# Shaping a minibinder for a fructose-specific EIIA protein

A protein surface that mixes hydrophobic and charged side chains poses a double problem: a binder must exclude water from the greasy parts without leaving charges stranded. Here that surface belongs to a putative PTS system fructose-specific EIIA component from Nocardioides.

Target sequence: MTDEQQPVTTPDLVDLHCEATDQSTVVDALLGLLEGAGRLRDADACRTDLMAREAIGSTVIPGGVAIPHARTAGVDVPTVAVLRLSEPVAWSAGAGPVDVVLGLFTPAGDSDGYLKLLAALTRSVVARLPRDLRDAGSAREAAAMVQRGVGKL

Starting minibinder, 85 residues: GEEEEEEEPGGEDEDEEDEEEMEMVMGLFEFIIRLQIDFINDAIKEGMSPKEIKKMIKTMEDKFKDVFEEAIKVMKRILKRRKRR

The predicted pose of the binder on its target:
């Protein structure tokens, strides 16, 4: 397991047919995946911490990808949620459109784990992960792609 | 392979492709730099010592090394295309 005990991403943390239409509803969808997978301890904390990070500067990477992320007391286990949007969304003023979202949530106070996961995820996004996710045929396949990318630490 | 002038259909298209790739590289550098600044600021707020922060900066440099190498590969491709003109 990439964080020693549990996988960062599972098929339950993937939605390949997400119909969110803006950043706010994307965040709702991410939190819904965390809840459904048993990863969500505190939704308000996750939302607050994620939006506080986004307010400092957009997490959009060229090529239609956003990596919203936070260290938060709202999760107990490092978690990556994956959305493939049915339609690209404008992410924020001057940022977007985005059709692939990788939400990264790590427990508060775990700075080393946060850095490792964020670096590995970013490296995967620069390489091939967004293209592969756009072609993924199942949540299981998508989860495996992300898990392999972050496990190369 | 240079093309003759009458069959030079990609000159402006290649300039646009180079510009798009450079914008991608610049966006990646900006994203990484912003992450590093945010991480250091959080470390300071958490009360980490200067020694611990130096160690974390080194770790950040090591972890993002491959991302920088990919960006350099893109820049090298752009330079190759411009020299073939």
């Amino acid at each position: 397991m990439t964080d020693e005990q549990q996988p960062v991403t599972t098929p339950d943390l993937v939605d390949l047919h997400c119909e969110a239409t803006d950043q706010s509803t994307v965040v709702d969808a991410l939190l819904g995946l965390l809840e459904g997978a048993g990863r969500l301890r505190d939704a308000d904390a996750c939302r607050t911490d994620l939006m506080a990070r986004e307010a400092i500067g957009s997490t959009v990477i060229p090529g239609g990808v956003a990596i919203p992320h936070a260290r938060t007391a709202g999760v107990d286990v490092p978690t990556v949620a994956v959305l493939r949007l049915s339609e690209p969304v404008a992410w924020s003023a001057g940022a977007g459109p985005v059709d692939v979202v990788l939400g990264l949530f790590t427990p508060a106070g775990d700075s080393d784990g946060y850095l490792k996961l964020l670096a590995a995820l970013t490296r995967s996004v620069v390489a091939r992960l967004p293209r592969d996710l756009r072609d993924a045929g199942s949540a299981r396949e998508a989860a495996a792609m992300v898990q392999r990318g972050v496990g190369k630490l | 392979g240079e093309e003759e002038e009458e069959e030079e259909p990609g000159g402006e298209d290649e300039d646009e492709e180079d510009e798009e790739e450079m914008e991608m590289v610049m966006g990646l550098f900006e994203f990484i730099i912003r992450l590093q600044i945010d991480f250091i600021n959080d470390a300071i707020k958490e009360g980490m010592s200067p020694k611990e922060i130096k160690k974390m900066i080194k770790t950040m440099e090591d972890k993002f090394k491959d991302v920088f190498e990919e960006a350099i590969k893109v820049m090298k491709r752009i330079l190759k295309r411009r020299k073939r003109r």

All structures are predicted, and every outcome comes from comparing computed interfaces rather than from measurement. Each candidate is made from, and judged against, the best design so far, called the working design.

## Candidate 1

With tyrosine in place of Phe31 on the binder's first helix and asparagine in place of Phe64 on its second, predicted binding is weaker. Both substitutions add polarity, but neither this candidate nor the starting design can be placed reliably on the target, so contacts offer no explanation.

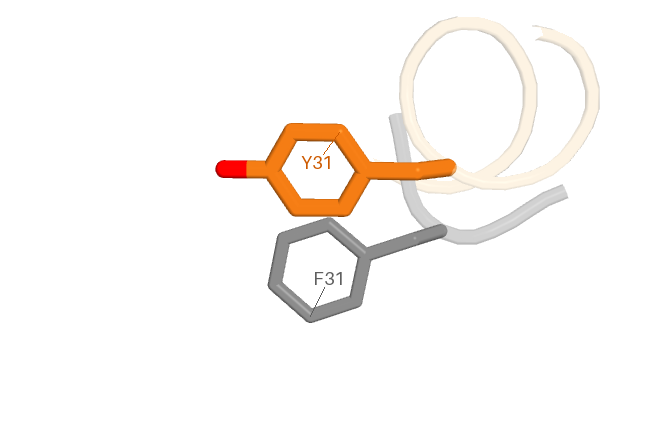
Tyrosine (orange) in place of Phe31 (gray), with the old binder overlaid on the new and no target residue (blue in other close-ups) near enough to draw. Only one of the repeated predictions is pictured each time, with dashes for its possible hydrogen bonds; only those that persist from model to model count as bonds in the text.

## Candidate 2

Asparagine in place of Asp38, on the first helix, is predicted to improve binding greatly, and this becomes the working design. The binder now has a credible position, with its Asn38 against the target's Ile56. The two side chains are similar in size, so a neutral amide probably tolerates this hydrophobic neighbor better than a carboxylate, which is costly to strip of water.

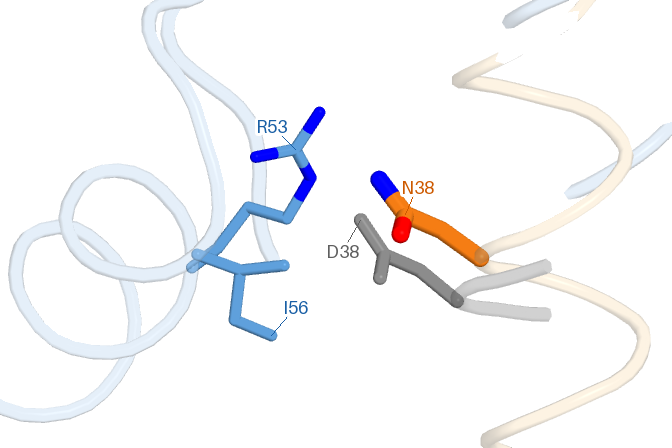
Asparagine in place of Asp38, with target Arg53 and Ile56.

## Candidate 3

Leucine in place of Phe31, together with alanine in place of Phe39, is strongly disfavored by the calculation. In the working design, Phe31 lies against the target's Thr59, Val60 and Ile61 loop and its Thr122, while binder Phe39 meets target Tyr114, Leu115 and Leu118. Without these first-helix rings, no dependable arrangement emerges. Lost hydrophobic surface is a likely cause, though either substitution could be responsible.

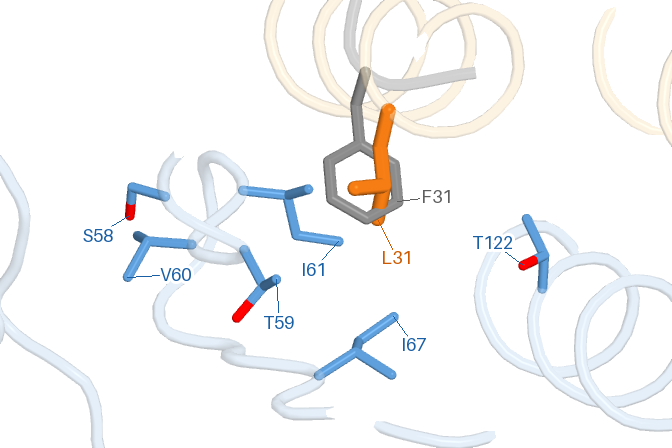
Leucine in place of Phe31, with target Thr59, Val60, Ile61 and Thr122.

## Candidate 4

The first helix takes threonine in place of Leu35 and tyrosine in place of Phe39, and computed binding goes down sharply. Leu35 touches target Leu118 and Thr122; threonine keeps Leu118 and hydrogen-bonds to target Arg53. The tyrosine trades target Leu118 for Arg71 and hydrogen-bonds to target Ser111. Contacts also shift elsewhere, and the new hydrogen bonds apparently cannot repay the disturbed packing.

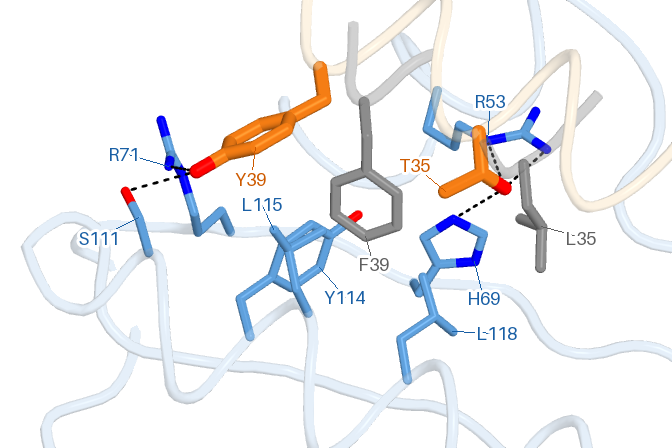
Threonine in place of Leu35 and tyrosine in place of Phe39, with target Arg53, Arg71, Ser111 and Leu118.

## Candidate 5

Glutamine in place of Phe39 is predicted to be very harmful. The ring that covers target Tyr114, Leu115 and Leu118 gives way to a flexible polar chain, and the binder's placement becomes uncertain. This single substitution suggests that the patch needs a substantial hydrophobic partner.

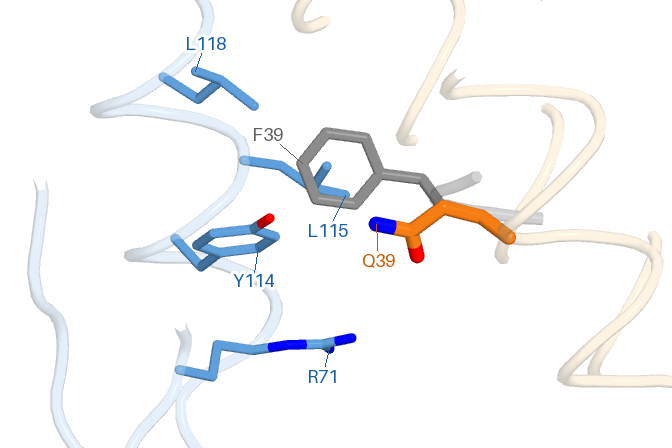
Glutamine in place of Phe39, with target Tyr114, Leu115 and Leu118.

## Candidate 6

Tyrosine in place of Leu35 and isoleucine in place of Val67 make predicted binding much weaker. The original residues converge on target Thr122 from different helices, with Val67 also touching target Ala119 and Arg123. The candidate has no trustworthy docked arrangement. Both replacements are larger, so crowding is plausible, but their effects cannot be separated.

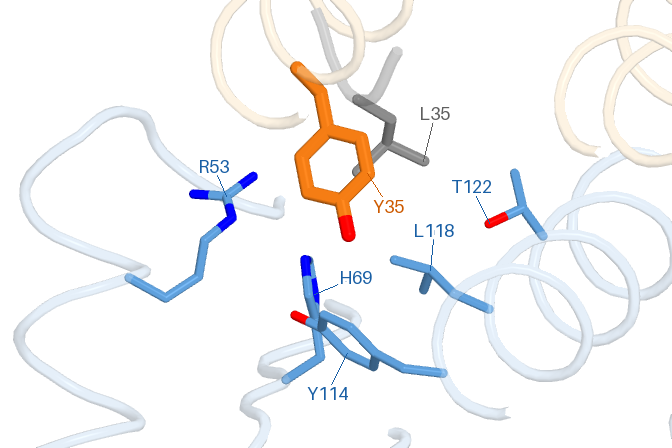
Tyrosine in place of Leu35, overlaid on the working design's position, with target Leu118 and Thr122.

## Candidate 7

On its own, tyrosine in place of Phe39 is predicted to impair binding. The ring still meets target Tyr114 and Leu115 but leaves Leu118. As with glutamine, added polarity seems unwelcome here. The loss is smaller than in candidate 4, suggesting that threonine at binder position 35 adds its own cost there.

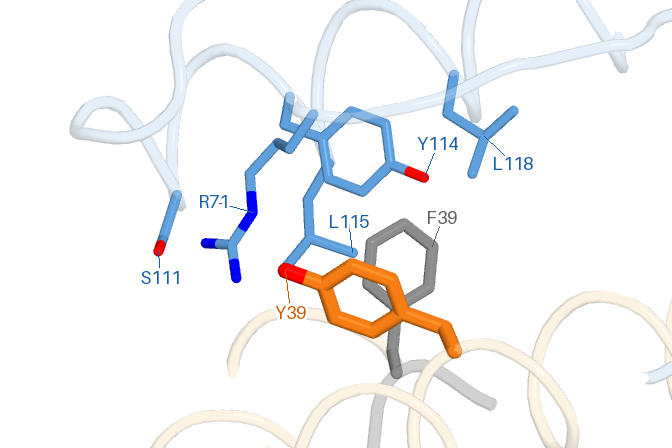
Tyrosine in place of Phe39, with target Ser111, Tyr114, Leu115 and Leu118.

## Candidate 8

Leucine in place of Ala43 and glutamate in place of Lys63 are together favored by the calculation, and both enter the working design. On the first helix, Leu43 grazes target Ser111, where alanine makes no lasting contact. On the second, position 63 stays against target Lys116, so reversing its charge may relieve repulsion, although no salt bridge appears. Binder Met56 also gains target Ser111, while Phe39 loses target Leu118. Neither substitution can be credited alone.

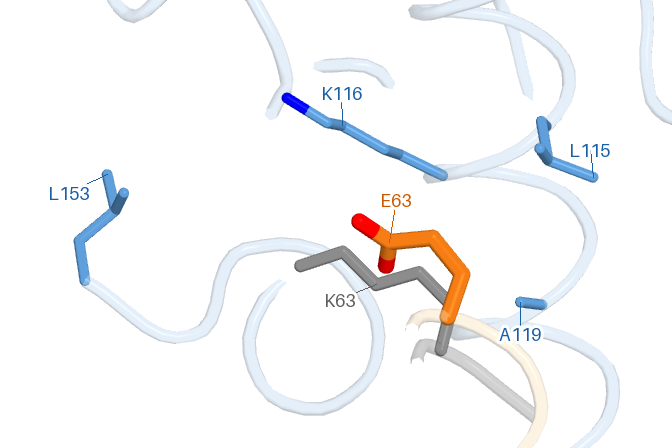
Glutamate in place of Lys63, with target Leu115, Lys116 and Ala119.

## Candidate 9

With asparagine in place of Leu28 on the first helix, computed binding goes down. Either side chain touches target Val126, but an amide is presumably a poorer partner for valine's methyl groups. Other contacts rearrange, with binder Leu35 and Val67 both losing target Thr122.

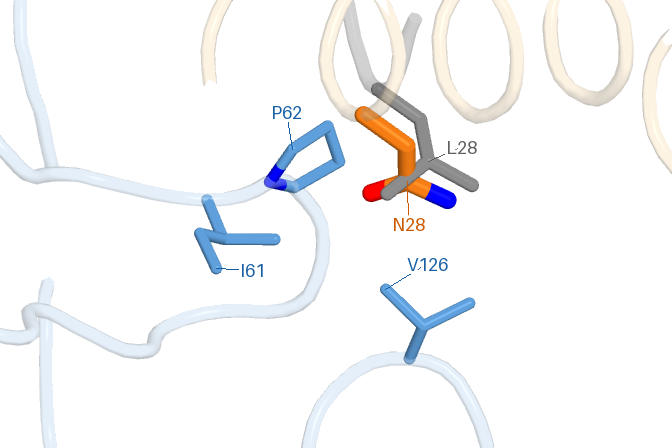
Asparagine in place of Leu28, with target Ile61, Pro62 and Val126.

## Candidate 10

Phenylalanine in place of the binder's Thr59 and tryptophan in place of Met60 are predicted to be harmful as a pair. Both original second-helix residues rest on target Leu115. The rings keep that contact and between them reach target Lys116, Leu118 and Ala119, but binder Glu63 loses Lys116, and Val67 loses target Ala119 and Thr122. Bulk at one point may pry the rest of the helix away.

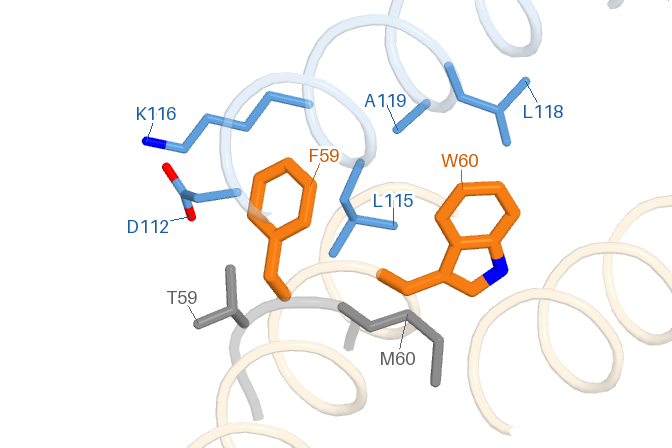
Phenylalanine in place of binder Thr59 and tryptophan in place of Met60, with target Leu115, Lys116, Leu118 and Ala119.

## Candidate 11

Aspartate in place of Leu28 makes predicted binding far weaker. Where leucine sits against target Val126, there is now a charged group, and the binder no longer docks convincingly. The order of leucine, then asparagine, then aspartate fits a growing cost of burying polarity.

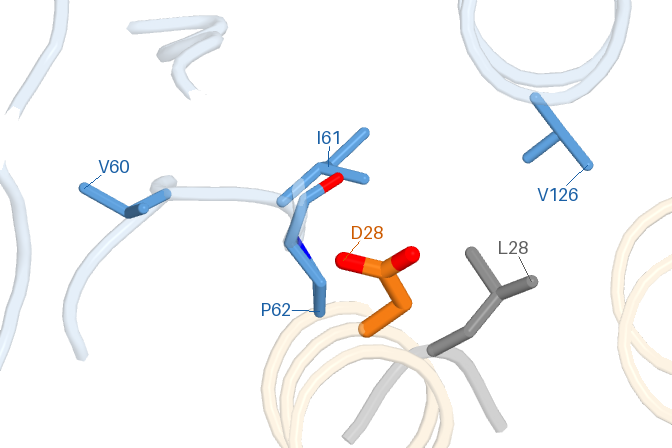
Aspartate in place of Leu28, overlaid on the working design's position, with target Pro62 and Val126.

## Candidate 12

Leucine in place of Phe64 is predicted to impair binding severely. The second-helix ring lies on target Leu115 and Ala119, whereas leucine only brushes Ala119. Binder Phe31 also loses target Val60, and Leu35 loses target Thr122. Hydrophobicity alone seems insufficient: the ring's size and shape may help seat both helices.

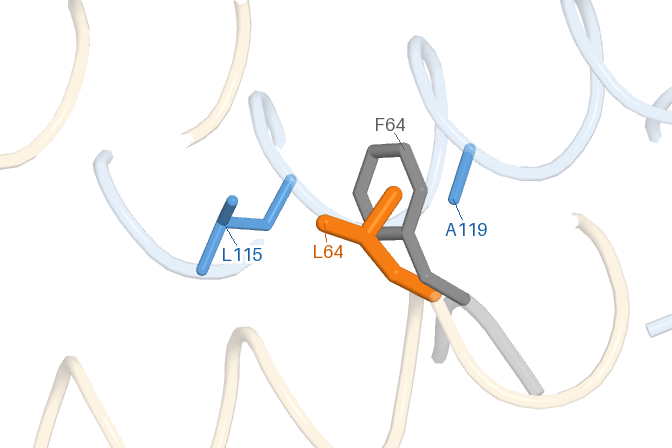
Leucine in place of Phe64, with target Leu115 and Ala119.

## Candidate 13

Arginine in place of Asn38 is disfavored by the calculation. It preserves the contact with target Ile56 but brings a positive charge up against target Arg53. Repulsion is the likely cost, and neutral asparagine now outperforms a residue of either charge.

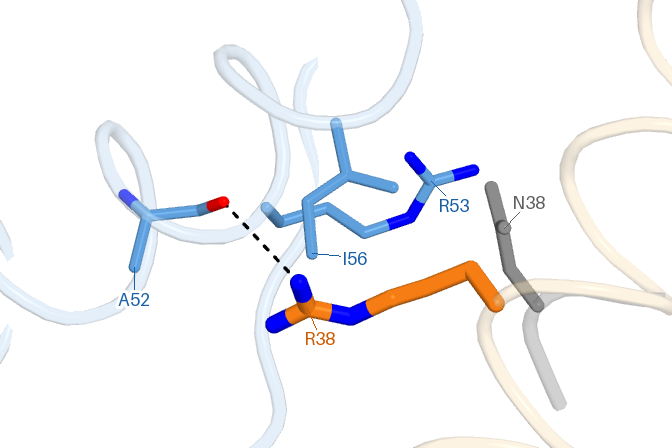
Arginine in place of Asn38, with target Arg53 and Ile56.

## Candidate 14

With aspartate in place of Glu63, predicted binding is weaker. Aspartate keeps the contact with target Lys116 and even adds a salt bridge to it. However, binder Phe31, Leu35 and Thr59 lose target Val60, Thr122 and Leu115, respectively. The shorter side chain may reach its partner only by shifting the binder, at a cost that new contacts elsewhere do not offset.

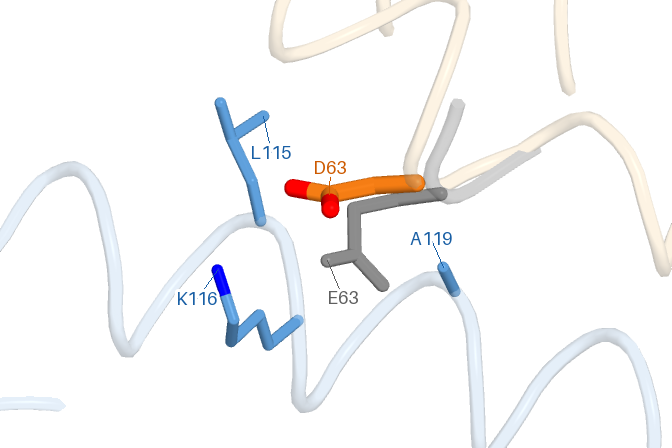
Aspartate in place of Glu63, with target Leu115, Lys116 and Ala119.

## Candidate 15

The second helix takes threonine in place of Val67 and leucine in place of Ala71, and computed binding goes down. Position 67 keeps target Arg123 but exchanges target Ala119 and Thr122 for Val126, which Leu71 meets more fully than alanine does. Binder Glu70 loses a salt bridge to target Arg123. Added polarity, added bulk or both could be responsible.

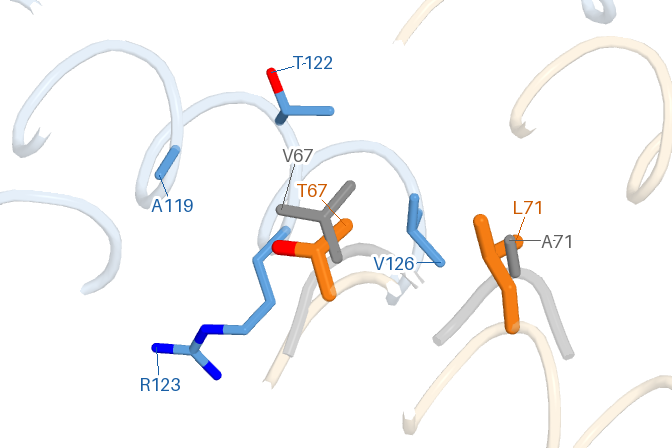
Threonine in place of Val67 and leucine in place of Ala71, with target Ala119, Thr122, Arg123 and Val126.

## Candidate 16

Arginine in place of Met24, on the first helix, is predicted to be helpful and joins the working design. Both side chains lie against Pro62 in a target loop, so the contacts do not explain the gain. Arginine's hydrocarbon stem may preserve the packing while its charged tip stays in water.

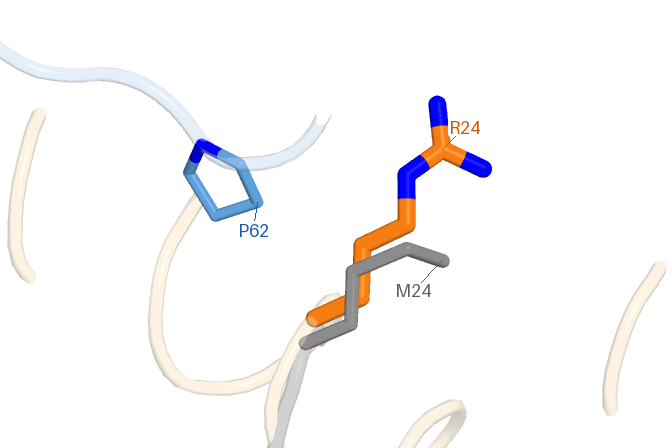
Arginine in place of Met24, with target Pro62.

## Candidate 17

Threonine in place of Glu70, on the second helix, is predicted to impair binding. Both residues touch target Arg123, Val126 and Ala127. With the partners unchanged, one possible cause is the loss of negative charge beside that arginine.

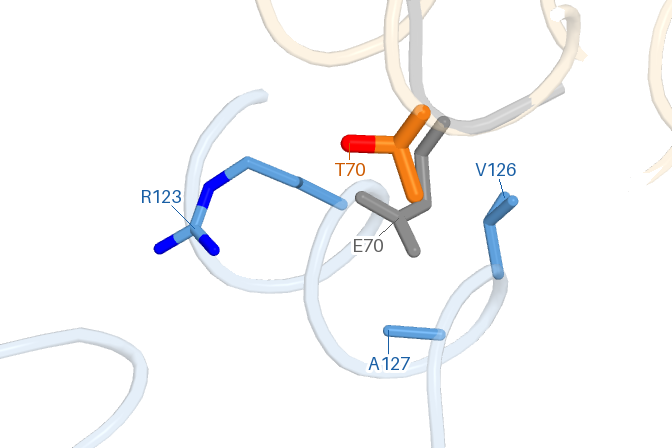
Threonine in place of Glu70, with target Arg123, Val126 and Ala127.

## Candidate 18

With valine in place of the binder's Thr59 and isoleucine in place of Glu63, computed binding goes down steeply. Valine only skims target Asp112 and Leu115, where threonine rests firmly on Leu115. Isoleucine touches target Leu115 and Lys116 but offers the lysine no countercharge, and binder Asn38 loses target Ile56. This edge may prefer polar residues, though neither substitution is tested alone.

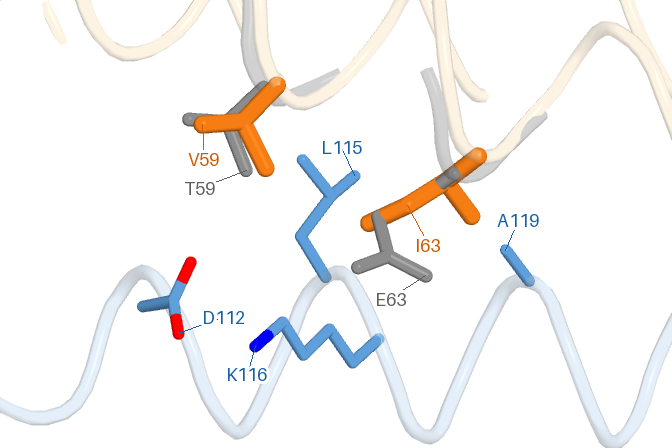
Valine in place of binder Thr59 and isoleucine in place of Glu63, with target Asp112, Leu115 and Lys116.

## Candidate 19

Glutamate in place of both Asp42 and Lys51 is predicted to be harmless but of no clear benefit, so the working design stands. On the first helix, Glu42 turns a glancing contact with target Arg71 into a salt bridge; on the second, position 51 has no consistent target partner before or after. Such a bridge may gain little because water already stabilizes both charges.

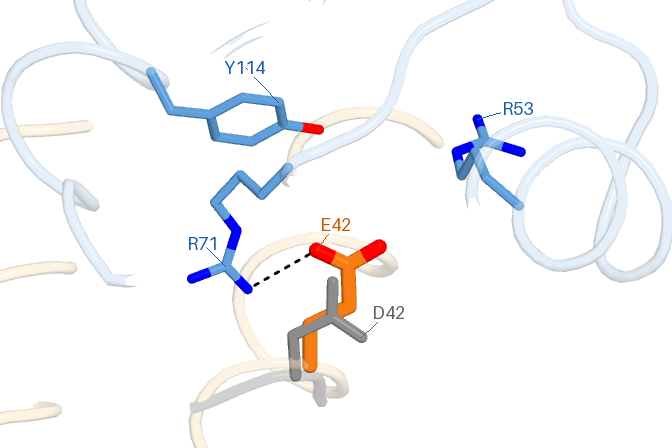
Glutamate in place of Asp42, with target Arg53, Arg71 and Tyr114.

## What this target wants from a binder

The best design is candidate 16, with arginine in place of Met24, asparagine in place of Asp38, leucine in place of Ala43 and glutamate in place of Lys63. Its interface is modelled with confidence, and its predicted binding is far stronger than that of the starting design.

Final sequence: GEEEEEEEPGGEDEDEEDEEEMERVMGLFEFIIRLQINFINDLIKEGMSPKEIKKMIKTMEDEFKDVFEEAIKVMKRILKRRKRR

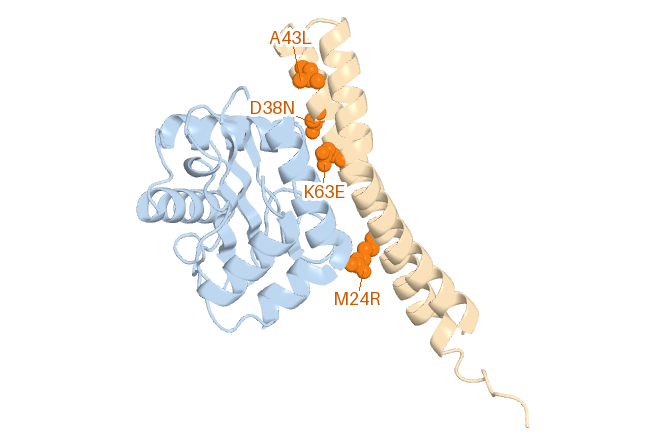
The final complex, with the target pale blue, the binder pale orange and the substituted side chains as orange spheres.

The predictions favor a hydrophobic face spread over two binder helices. Phenylalanines at binder positions 39 and 64 cover the target helix around Tyr114, Leu115, Leu118 and Ala119, while binder Leu28 meets target Pro62 and Val126. Single substitutions support each of these choices. Binder Phe31, Leu35 and Val67 surround target Thr122 and also appear worth keeping, though they are changed only in pairs.

Around this core, the calculation prefers neutral Asn38 beside target Ile56, Arg24 beside target Pro62, and glutamates at binder positions 63 and 70 facing target Lys116 and Arg123. It disfavors making the core smaller or more polar, placing large rings at both binder positions 59 and 60, and bringing positive charge near target Arg53. A new hydrogen bond or salt bridge is not expected to help when it comes at the expense of existing packing.